Variants of a minibinder against YlxQ

The target is the putative ribosomal protein YlxQ from Clostridia.

Target sequence: MNDVYNLLGLAYRAGKVAWGYQAVMAALKRRKVFLLLMAGDSSPRLKRKLLTTCREYAIEGIVYGDKVTMGAALGKPPCAVVGVTDANLARLIRQHVREVGA

Starting binder sequence: MMKRLIRRIFREAIRELERLGDPLLVDIAKDLMEGALRRPDAVSERDIRRVTRLLIRLARRHARARR

In silico complex, binder last:
């Protein structure tokens, strides 16, 4: 499991990650999401909807990995989307993703 | 038993992050340690070592960028 997923797993246990669409949307409405990760094998319609939502809330949304791996990183079922709910952690993840995958 | 290991690994990393002068990564490491201590059965030594090594690697990169 790569470094991003290892970090997300620990961050989830620290209460810094919202798992799944409903939790992510609830956190977005409260302005608590600073980075959104969406699985690459999510439907194009869902990814487009999530990217539009990210634009509306002025947060970054990135397509990363797949549903099974994303869920497994958090010890959860496959999921299409997670939201990082700590600003500093979000900045760190974004920087790391750009440096290794850009 | 696992809690003692979690504290040891994270505190060692935090000392290095402090030496490197990265208060942001120090705070992140402290938060991750507290989270791991709440659910020690949900983390492994391998995962904790991989994450703490990542934080130190990033802190070293940040220190180089400040030069």
């Amino acid at each position: 499991m790569n470094d991003v997923y290892n970090l997300l797993g620990l961050a989830y246990r620290a209460g810094k990650v919202a798992w799944g669409y409903q939790a992510v949307m609830a956190a977005l409405k409260r302005r608590k999401v600073f980075l959104l990760l969406m699985a690459g094998d999510s439907s194009p319609r869902l990814k487009r909807k999530l990217l539009t939502t990210c634009r509306e809330y002025a947060i970054e949304g990135i397509v990363y990995g797949d549903k099974v791996t994303m869920g497994a990183a958090l010890g959860k079922p496959p999921c299409a989307v997670v939201g990082v709910t700590d600003a500093n952690l979000a900045r760190l993840i974004r920087q790391h993703v750009r440096e290794v995958g850009a | 038993m696992m809690k003692r290991l979690i504290r040891r690994i994270f505190r060692e990393a935090i000392r290095e992050l402090e030496r490197l002068g990265d208060p942001l990564l120090v705070d992140i490491a402290k938060d991750l340690m507290e989270g791991a201590l709440r659910r020690p059965d949900a983390v492994s030594e391998r995962d904790i070592r991989r994450v703490t090594r990542l934080l130190i690697r990033l802190a070293r990169r940040h220190a180089r960028a400040r030069r």

Every structure and outcome here reflects a prediction model's view of the interface, and none is a laboratory measurement.

1. When serine in place of Ala42 and phenylalanine in place of Arg50 are introduced into the starting binder, the first reference, predicted binding is greatly weakened. In the reference, loop residue Ala42 rests on target Arg13 and hydrogen-bonds to it through its own backbone, while Arg50 in helix 3 bonds to the backbone of target Met1. The variant cannot be placed reliably, and neither mutation can be singled out.

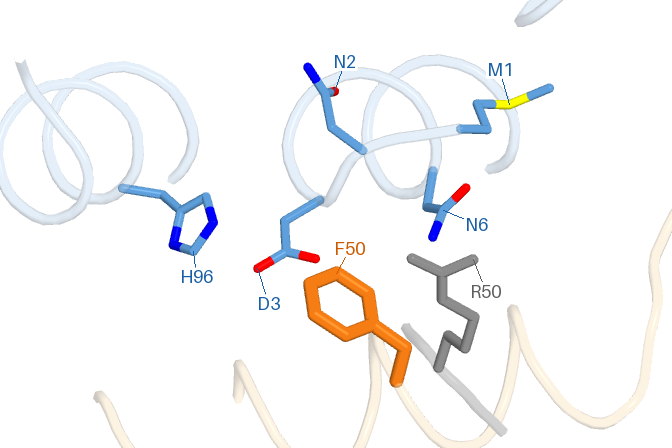
Phenylalanine (orange) in place of Arg50 (gray), with target residues including Met1, Asp3 and Asn6 (blue). In every panel, a dashed line is a polar contact in that particular model; only those that persist from model to model count as bonds in the text.

2. Valine in place of Leu32, with threonine in place of Asp47, seems to hurt modelled binding badly. Leu32 in helix 2 lies against target Leu10 and Ala11, whereas Asp47 in helix 3 only grazes target Asn6 and Leu10. No dependable complex emerges. Valine may be too short for this nonpolar patch, though either mutation could be responsible.

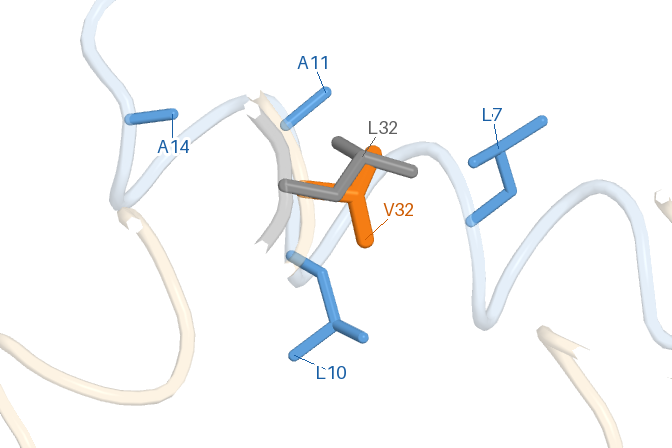
Valine in place of Leu32, with target Leu7, Leu10, Ala11 and Ala14.

3. Lysine in place of Ile48 and phenylalanine in place of Leu54 should make binding much tighter, the model predicts. Both lie in helix 3, where position 48 skims target Leu10 before and after. Leu54 meets target Asp3, while the larger ring also reaches Leu7 and His96, a plausible but unisolated source of the gain. Although binder Arg50 loses its hydrogen bond, this variant becomes the reference.

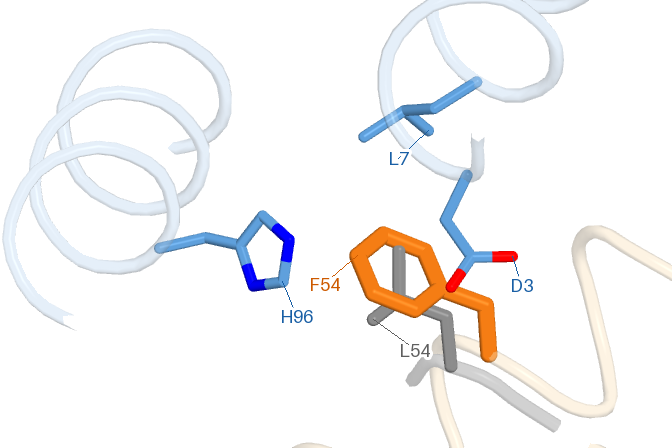
Phenylalanine in place of Leu54, with target Asp3, Leu7 and His96.

4. Serine in place of Asp31 and glutamate in place of Arg38 are expected to weaken binding greatly. In helix 2, Asp31 forms a salt bridge with target Lys16 that neutral serine cannot keep. Arg38 brushes target Arg13 and Ala14, while glutamate finds no steady partner. The lost bridge may contribute, but the two effects are not separated.

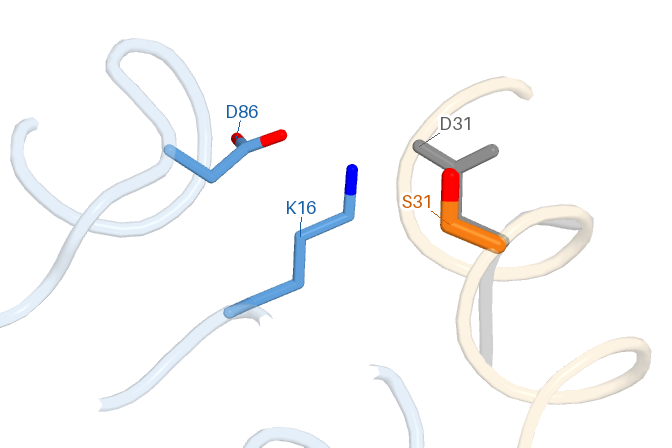
Serine in place of Asp31, with target Lys16 and Asp86.

5. By the model's reckoning, the variant with valine in place of Ile28 is a weaker binder than the reference. Ile28 in helix 2 covers target Asn88, Leu89 and Leu92. Valine, one carbon smaller, no longer reaches Leu92, and the bridge from binder Asp31 to target Lys16 also disappears. Either loss may matter in this setting.

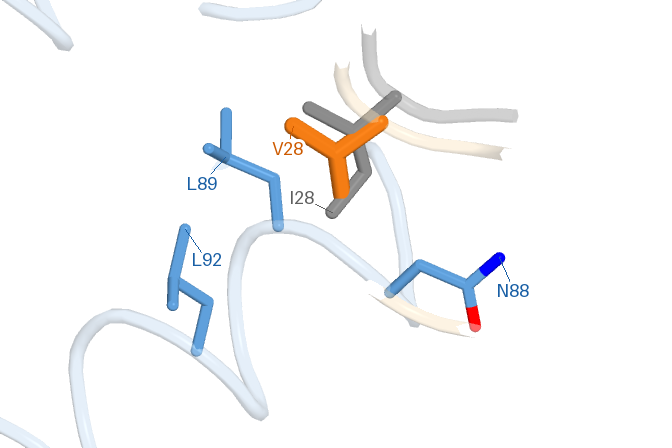
Valine in place of Ile28, with target Asn88, Leu89 and Leu92.

6. When leucine in place of Val43 enters the reference, computed binding is much weaker. Either side chain at this loop position sits on target Leu10, and the variant even adds contacts, from binder Leu32 to target Leu7 and from binder Arg38 and Arg39 to target Arg13. The contacts do not explain the decline.

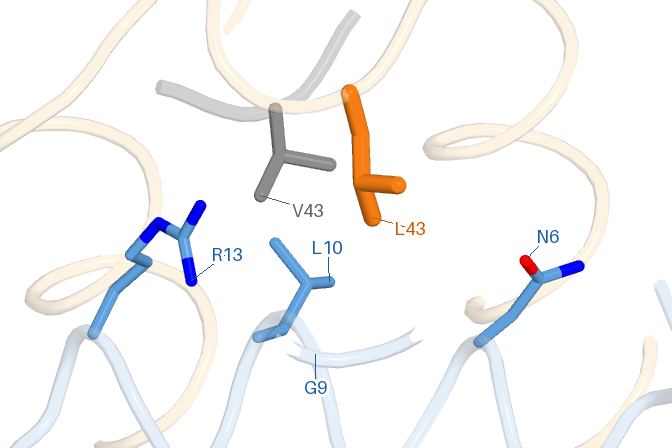
Leucine in place of Val43, with target Asn6, Gly9, Leu10 and Arg13.

7. Threonine in place of Ile28, with phenylalanine in place of Leu55, seems to hurt predicted binding severely. Threonine keeps target Leu89 but gives up Asn88 and Leu92. In helix 3, the new ring engages target Leu89 and Leu92, where Leu55 only grazes the latter. Binder Val43 also leaves target Leu10. Perhaps the ring cannot offset a polar group facing leucines, or itself shifts the fit.

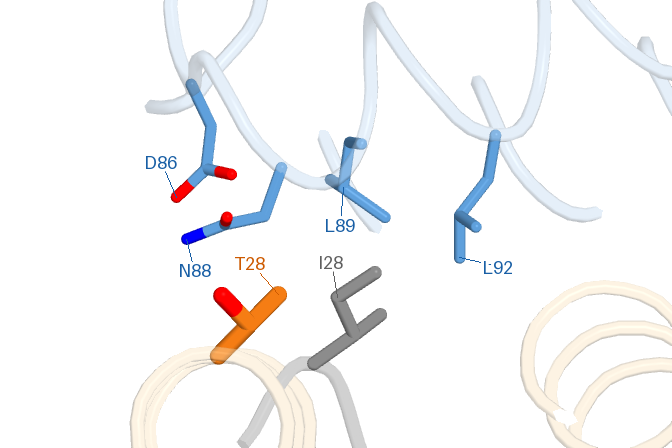
Threonine in place of Ile28, with target Asp86, Asn88, Leu89 and Leu92.

8. Glutamate in place of Arg38 and isoleucine in place of Lys48 should tighten modelled binding, and both pass into the new reference. Glu38 gives up a faint contact with target Arg13 and Ala14, and the restored Ile48 still only skims target Leu10. The benefit may be indirect: binder Glu34 takes over the bridge to target Lys16, while binder Asp31 meets target Asp86 and hydrogen-bonds to Asn88.

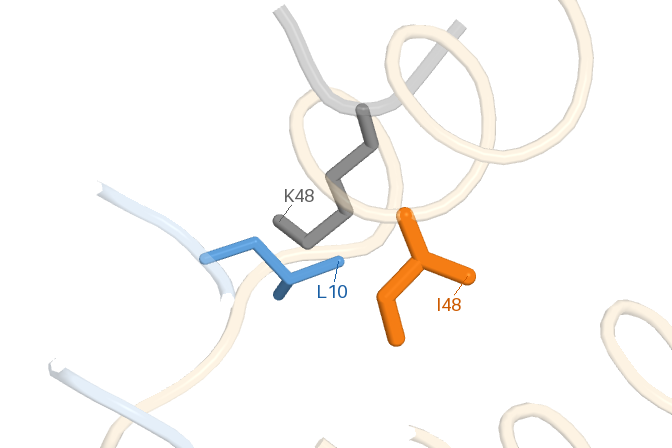
Isoleucine in place of Lys48, with target Leu10.

9. Histidine in place of Ile28 and arginine in place of Phe54 are expected to weaken binding sharply. In the reference, Ile28 lies on target Asn88, Leu89 and Leu92, and Phe54 on target Asp3. The variant has no convincing placement, possibly because both new side chains are costlier to remove from water.

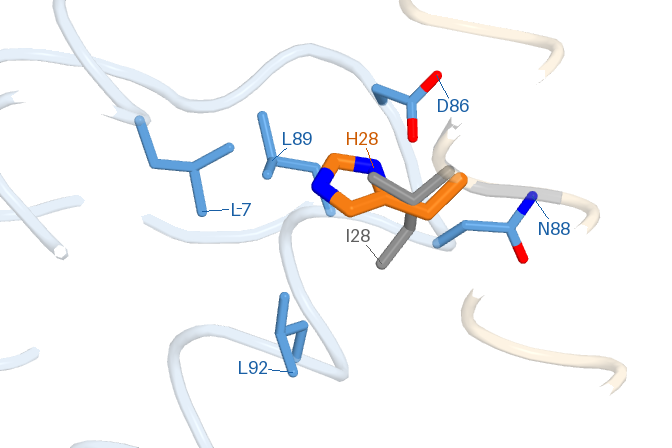
Histidine in place of Ile28, overlaid on the reference pose, with target Asn88, Leu89 and Leu92.

10. By the model's reckoning, tyrosine in place of Leu32 gives a far weaker binder than the reference. Leucine here contacts target Ala11, and with tyrosine the bound arrangement becomes uncertain. A rigid ring tipped with a hydroxyl is probably too bulky or too polar for this site.

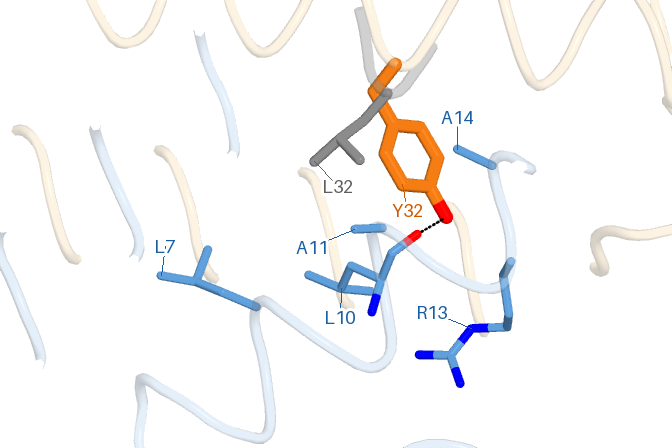
Tyrosine in place of Leu32, with target Leu7, Leu10, Ala11 and Ala14.

11. When methionine in place of Leu32 and alanine in place of Arg61 are introduced, predicted binding falls steeply. Methionine extends the contact from target Ala11 to Leu7 and Leu10, while alanine in helix 3 drops a marginal contact with target Glu99. Binder Glu34 loses its bridge to target Lys16. That loss or methionine's flexibility could outweigh the wider packing.

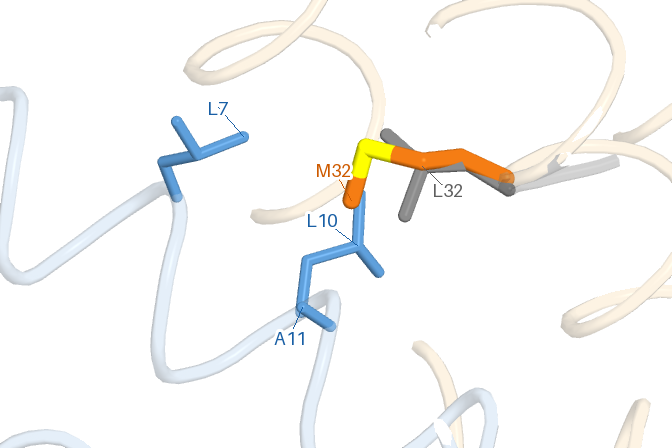
Methionine in place of Leu32, with target Leu7, Leu10 and Ala11.

12. Serine in place of Asp31 seems to do essentially nothing to computed binding, so the reference stands. Aspartate hydrogen-bonds to target Asn88 but sits near the like charge of target Asp86. Serine bonds to Asp86 instead, and relief of that repulsion may balance the loss of binder Glu34's salt bridge. This variant differs from variant 4 only at position 48, which points to isoleucine over lysine there.

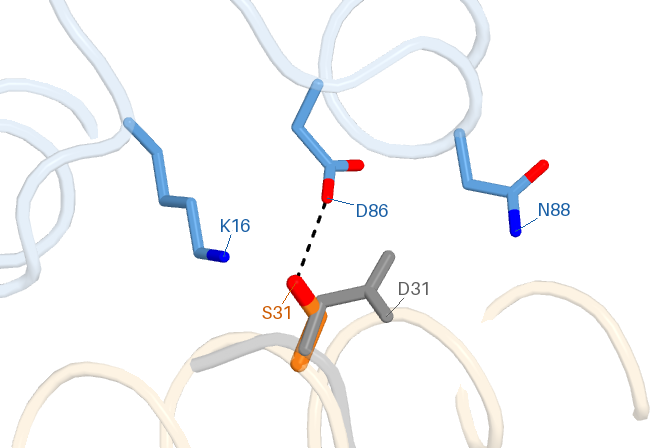
Serine in place of Asp31, with target Lys16, Asp86 and Asn88.

13. Serine in place of Gly35 and arginine in place of Leu58 should weaken modelled binding. Serine in helix 2 settles on target Ala14. Arginine in helix 3 keeps leucine's contact with target Leu92 and adds His96, a hydrogen bond to Gln95 and a salt bridge to Glu99. These gains may fail to repay the contacts lost by binder Asp31 and Leu32.

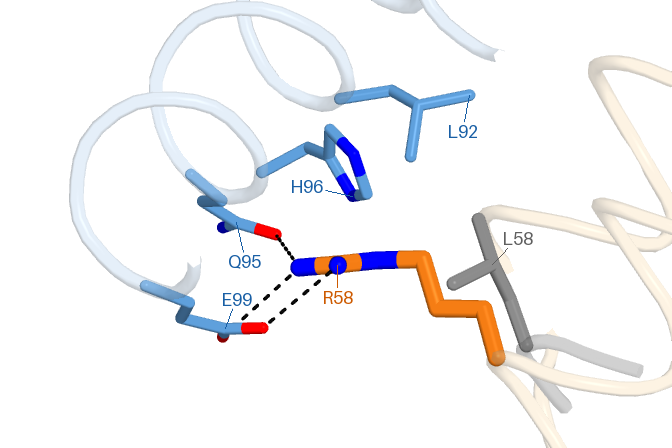
Arginine in place of Leu58, with target Leu92, Gln95, His96 and Glu99.

14. Phenylalanine in place of Leu24 and glutamate in place of Asp31 are expected to weaken binding. The ring in helix 2 meets target Asn88, Arg91 and Leu92, just as leucine does. Glutamate keeps the bond to target Asn88 and remains near the negative Asp86. The larger side chains may unsettle the helix, since binder Ile28 leaves target Leu89 and binder Glu34 loses its bridge.

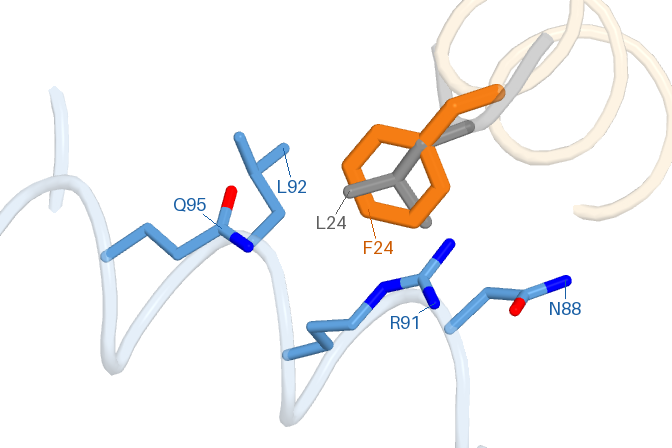
Phenylalanine in place of Leu24, with target Asn88, Arg91, Leu92 and Gln95.

15. By the model's reckoning, lysine in place of Glu34 makes a weaker binder than the reference. Glutamate in helix 2 pairs with target Lys16, whereas lysine has no lasting contact, as like charges would suggest. The reversal probably explains the decline, along with the loss of bonds from binder Asp31 to target Asn88 and binder Asp47 to target Arg13.

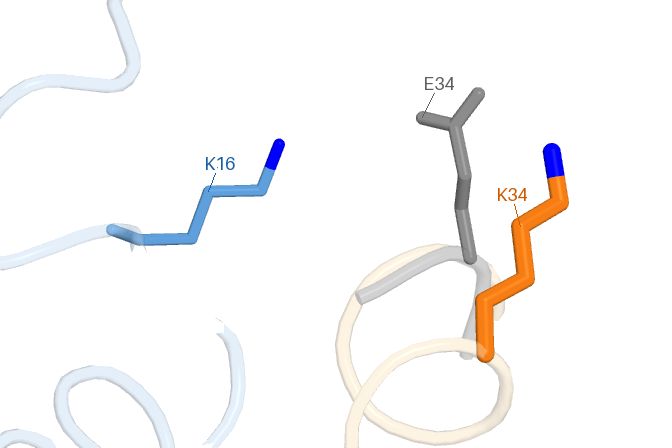
Lysine in place of Glu34, with target Lys16.

16. When glutamate in place of Val51 enters the reference, predicted binding is drastically weakened. Valine in helix 3 nestles among target Asn6, Leu7 and Leu10, and the variant yields no trustworthy complex. Burying a carboxylate against leucines is the likely penalty.

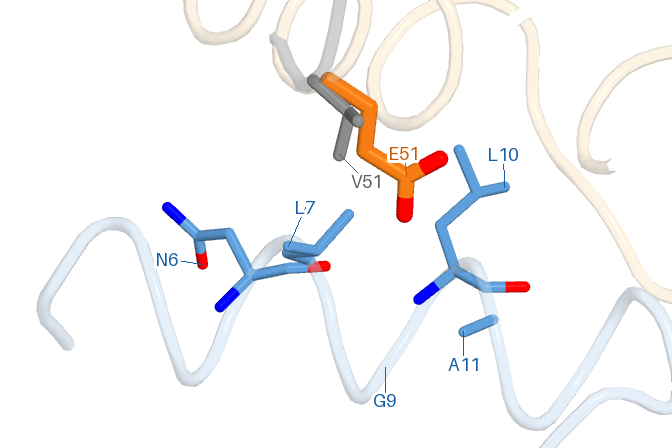
Glutamate in place of Val51, overlaid on the reference pose, with target Asn6, Leu7 and Leu10.

17. Asparagine in place of Phe54, with glutamate in place of Leu58, seems to hurt computed binding greatly. The original side chains rest on target Asp3 and Leu92 respectively, and without them the binder's position is unresolved. Loss of nonpolar surface along helix 3 is a reasonable explanation, though each mutation's share is unknown.

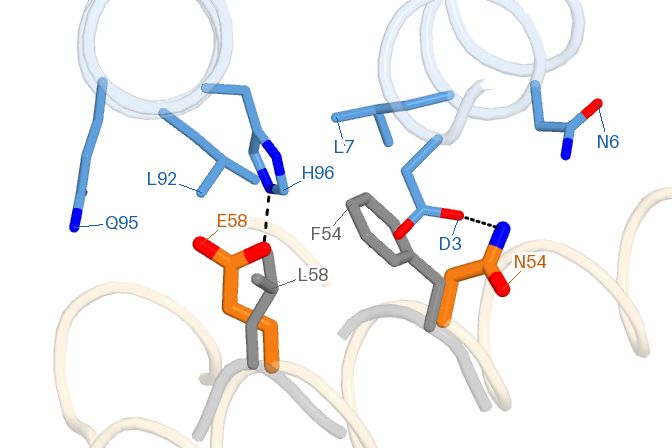
Asparagine in place of Phe54 and glutamate in place of Leu58, with target Asp3, Leu7, Leu92 and His96.

18. Valine in place of Ile28 should make predicted binding tighter, and this variant becomes the reference. Valine now retains target Asn88, Leu89 and Leu92. Binder Arg39 gains contact with target Ala14 and Gly15, while binder Leu58 leaves target Leu92. Variant 5 carries the same mutation and differs only at positions 38 and 48, so valine's value appears to depend on how the rest of the binder sits.

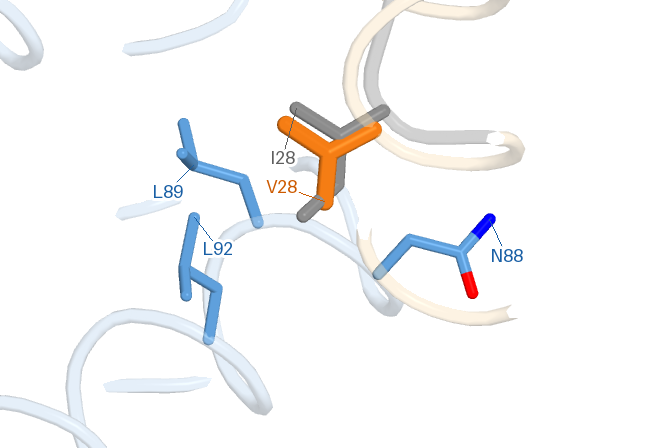
Valine in place of Ile28, with target Asn88, Leu89 and Leu92.

Variant 18 is the best overall, with a confidently modelled interface and predicted binding far better than the starting binder's. It carries valine in place of Ile28, glutamate in place of Arg38 and phenylalanine in place of Leu54.

Final binder sequence: MMKRLIRRIFREAIRELERLGDPLLVDVAKDLMEGALERPDAVSERDIRRVTRFLIRLARRHARARR

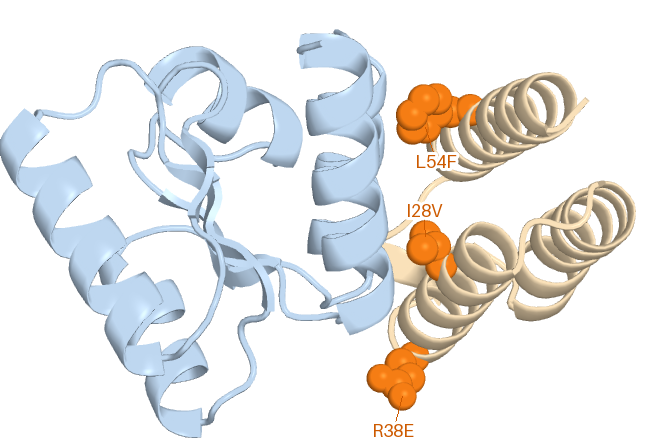
The final complex, with the target pale blue, the binder pale orange and the side chains that differ from the start as orange spheres.

The predictions favor a binder that covers two largely nonpolar patches. Leu24, Leu25 and Val28 cover the target around Asn88, Leu89 and Leu92, with the choice of valine or isoleucine at 28 depending on context. Binder Leu32, Val43, Ile48 and Val51 supply aliphatic side chains around target Leu7, Leu10 and Ala11, and the best variant also sets an aromatic ring at 54 against target Asp3 and His96.

At the rim, the favored designs offer acids to target Arg13 and Lys16 through Asp47 and Glu34, although the latter bridge is absent from the final model, where binder Arg57 pairs with target Asp3. Binder position 31 accepts aspartate or serine alongside Glu38 and Ile48. The predictions disfavor glutamate at 51, tyrosine at 32, leucine at 43 and lysine at 34, and, on the evidence of paired mutations, polar side chains at 28, 54 and 58. Additional contacts alone are a poor guide to predicted binding.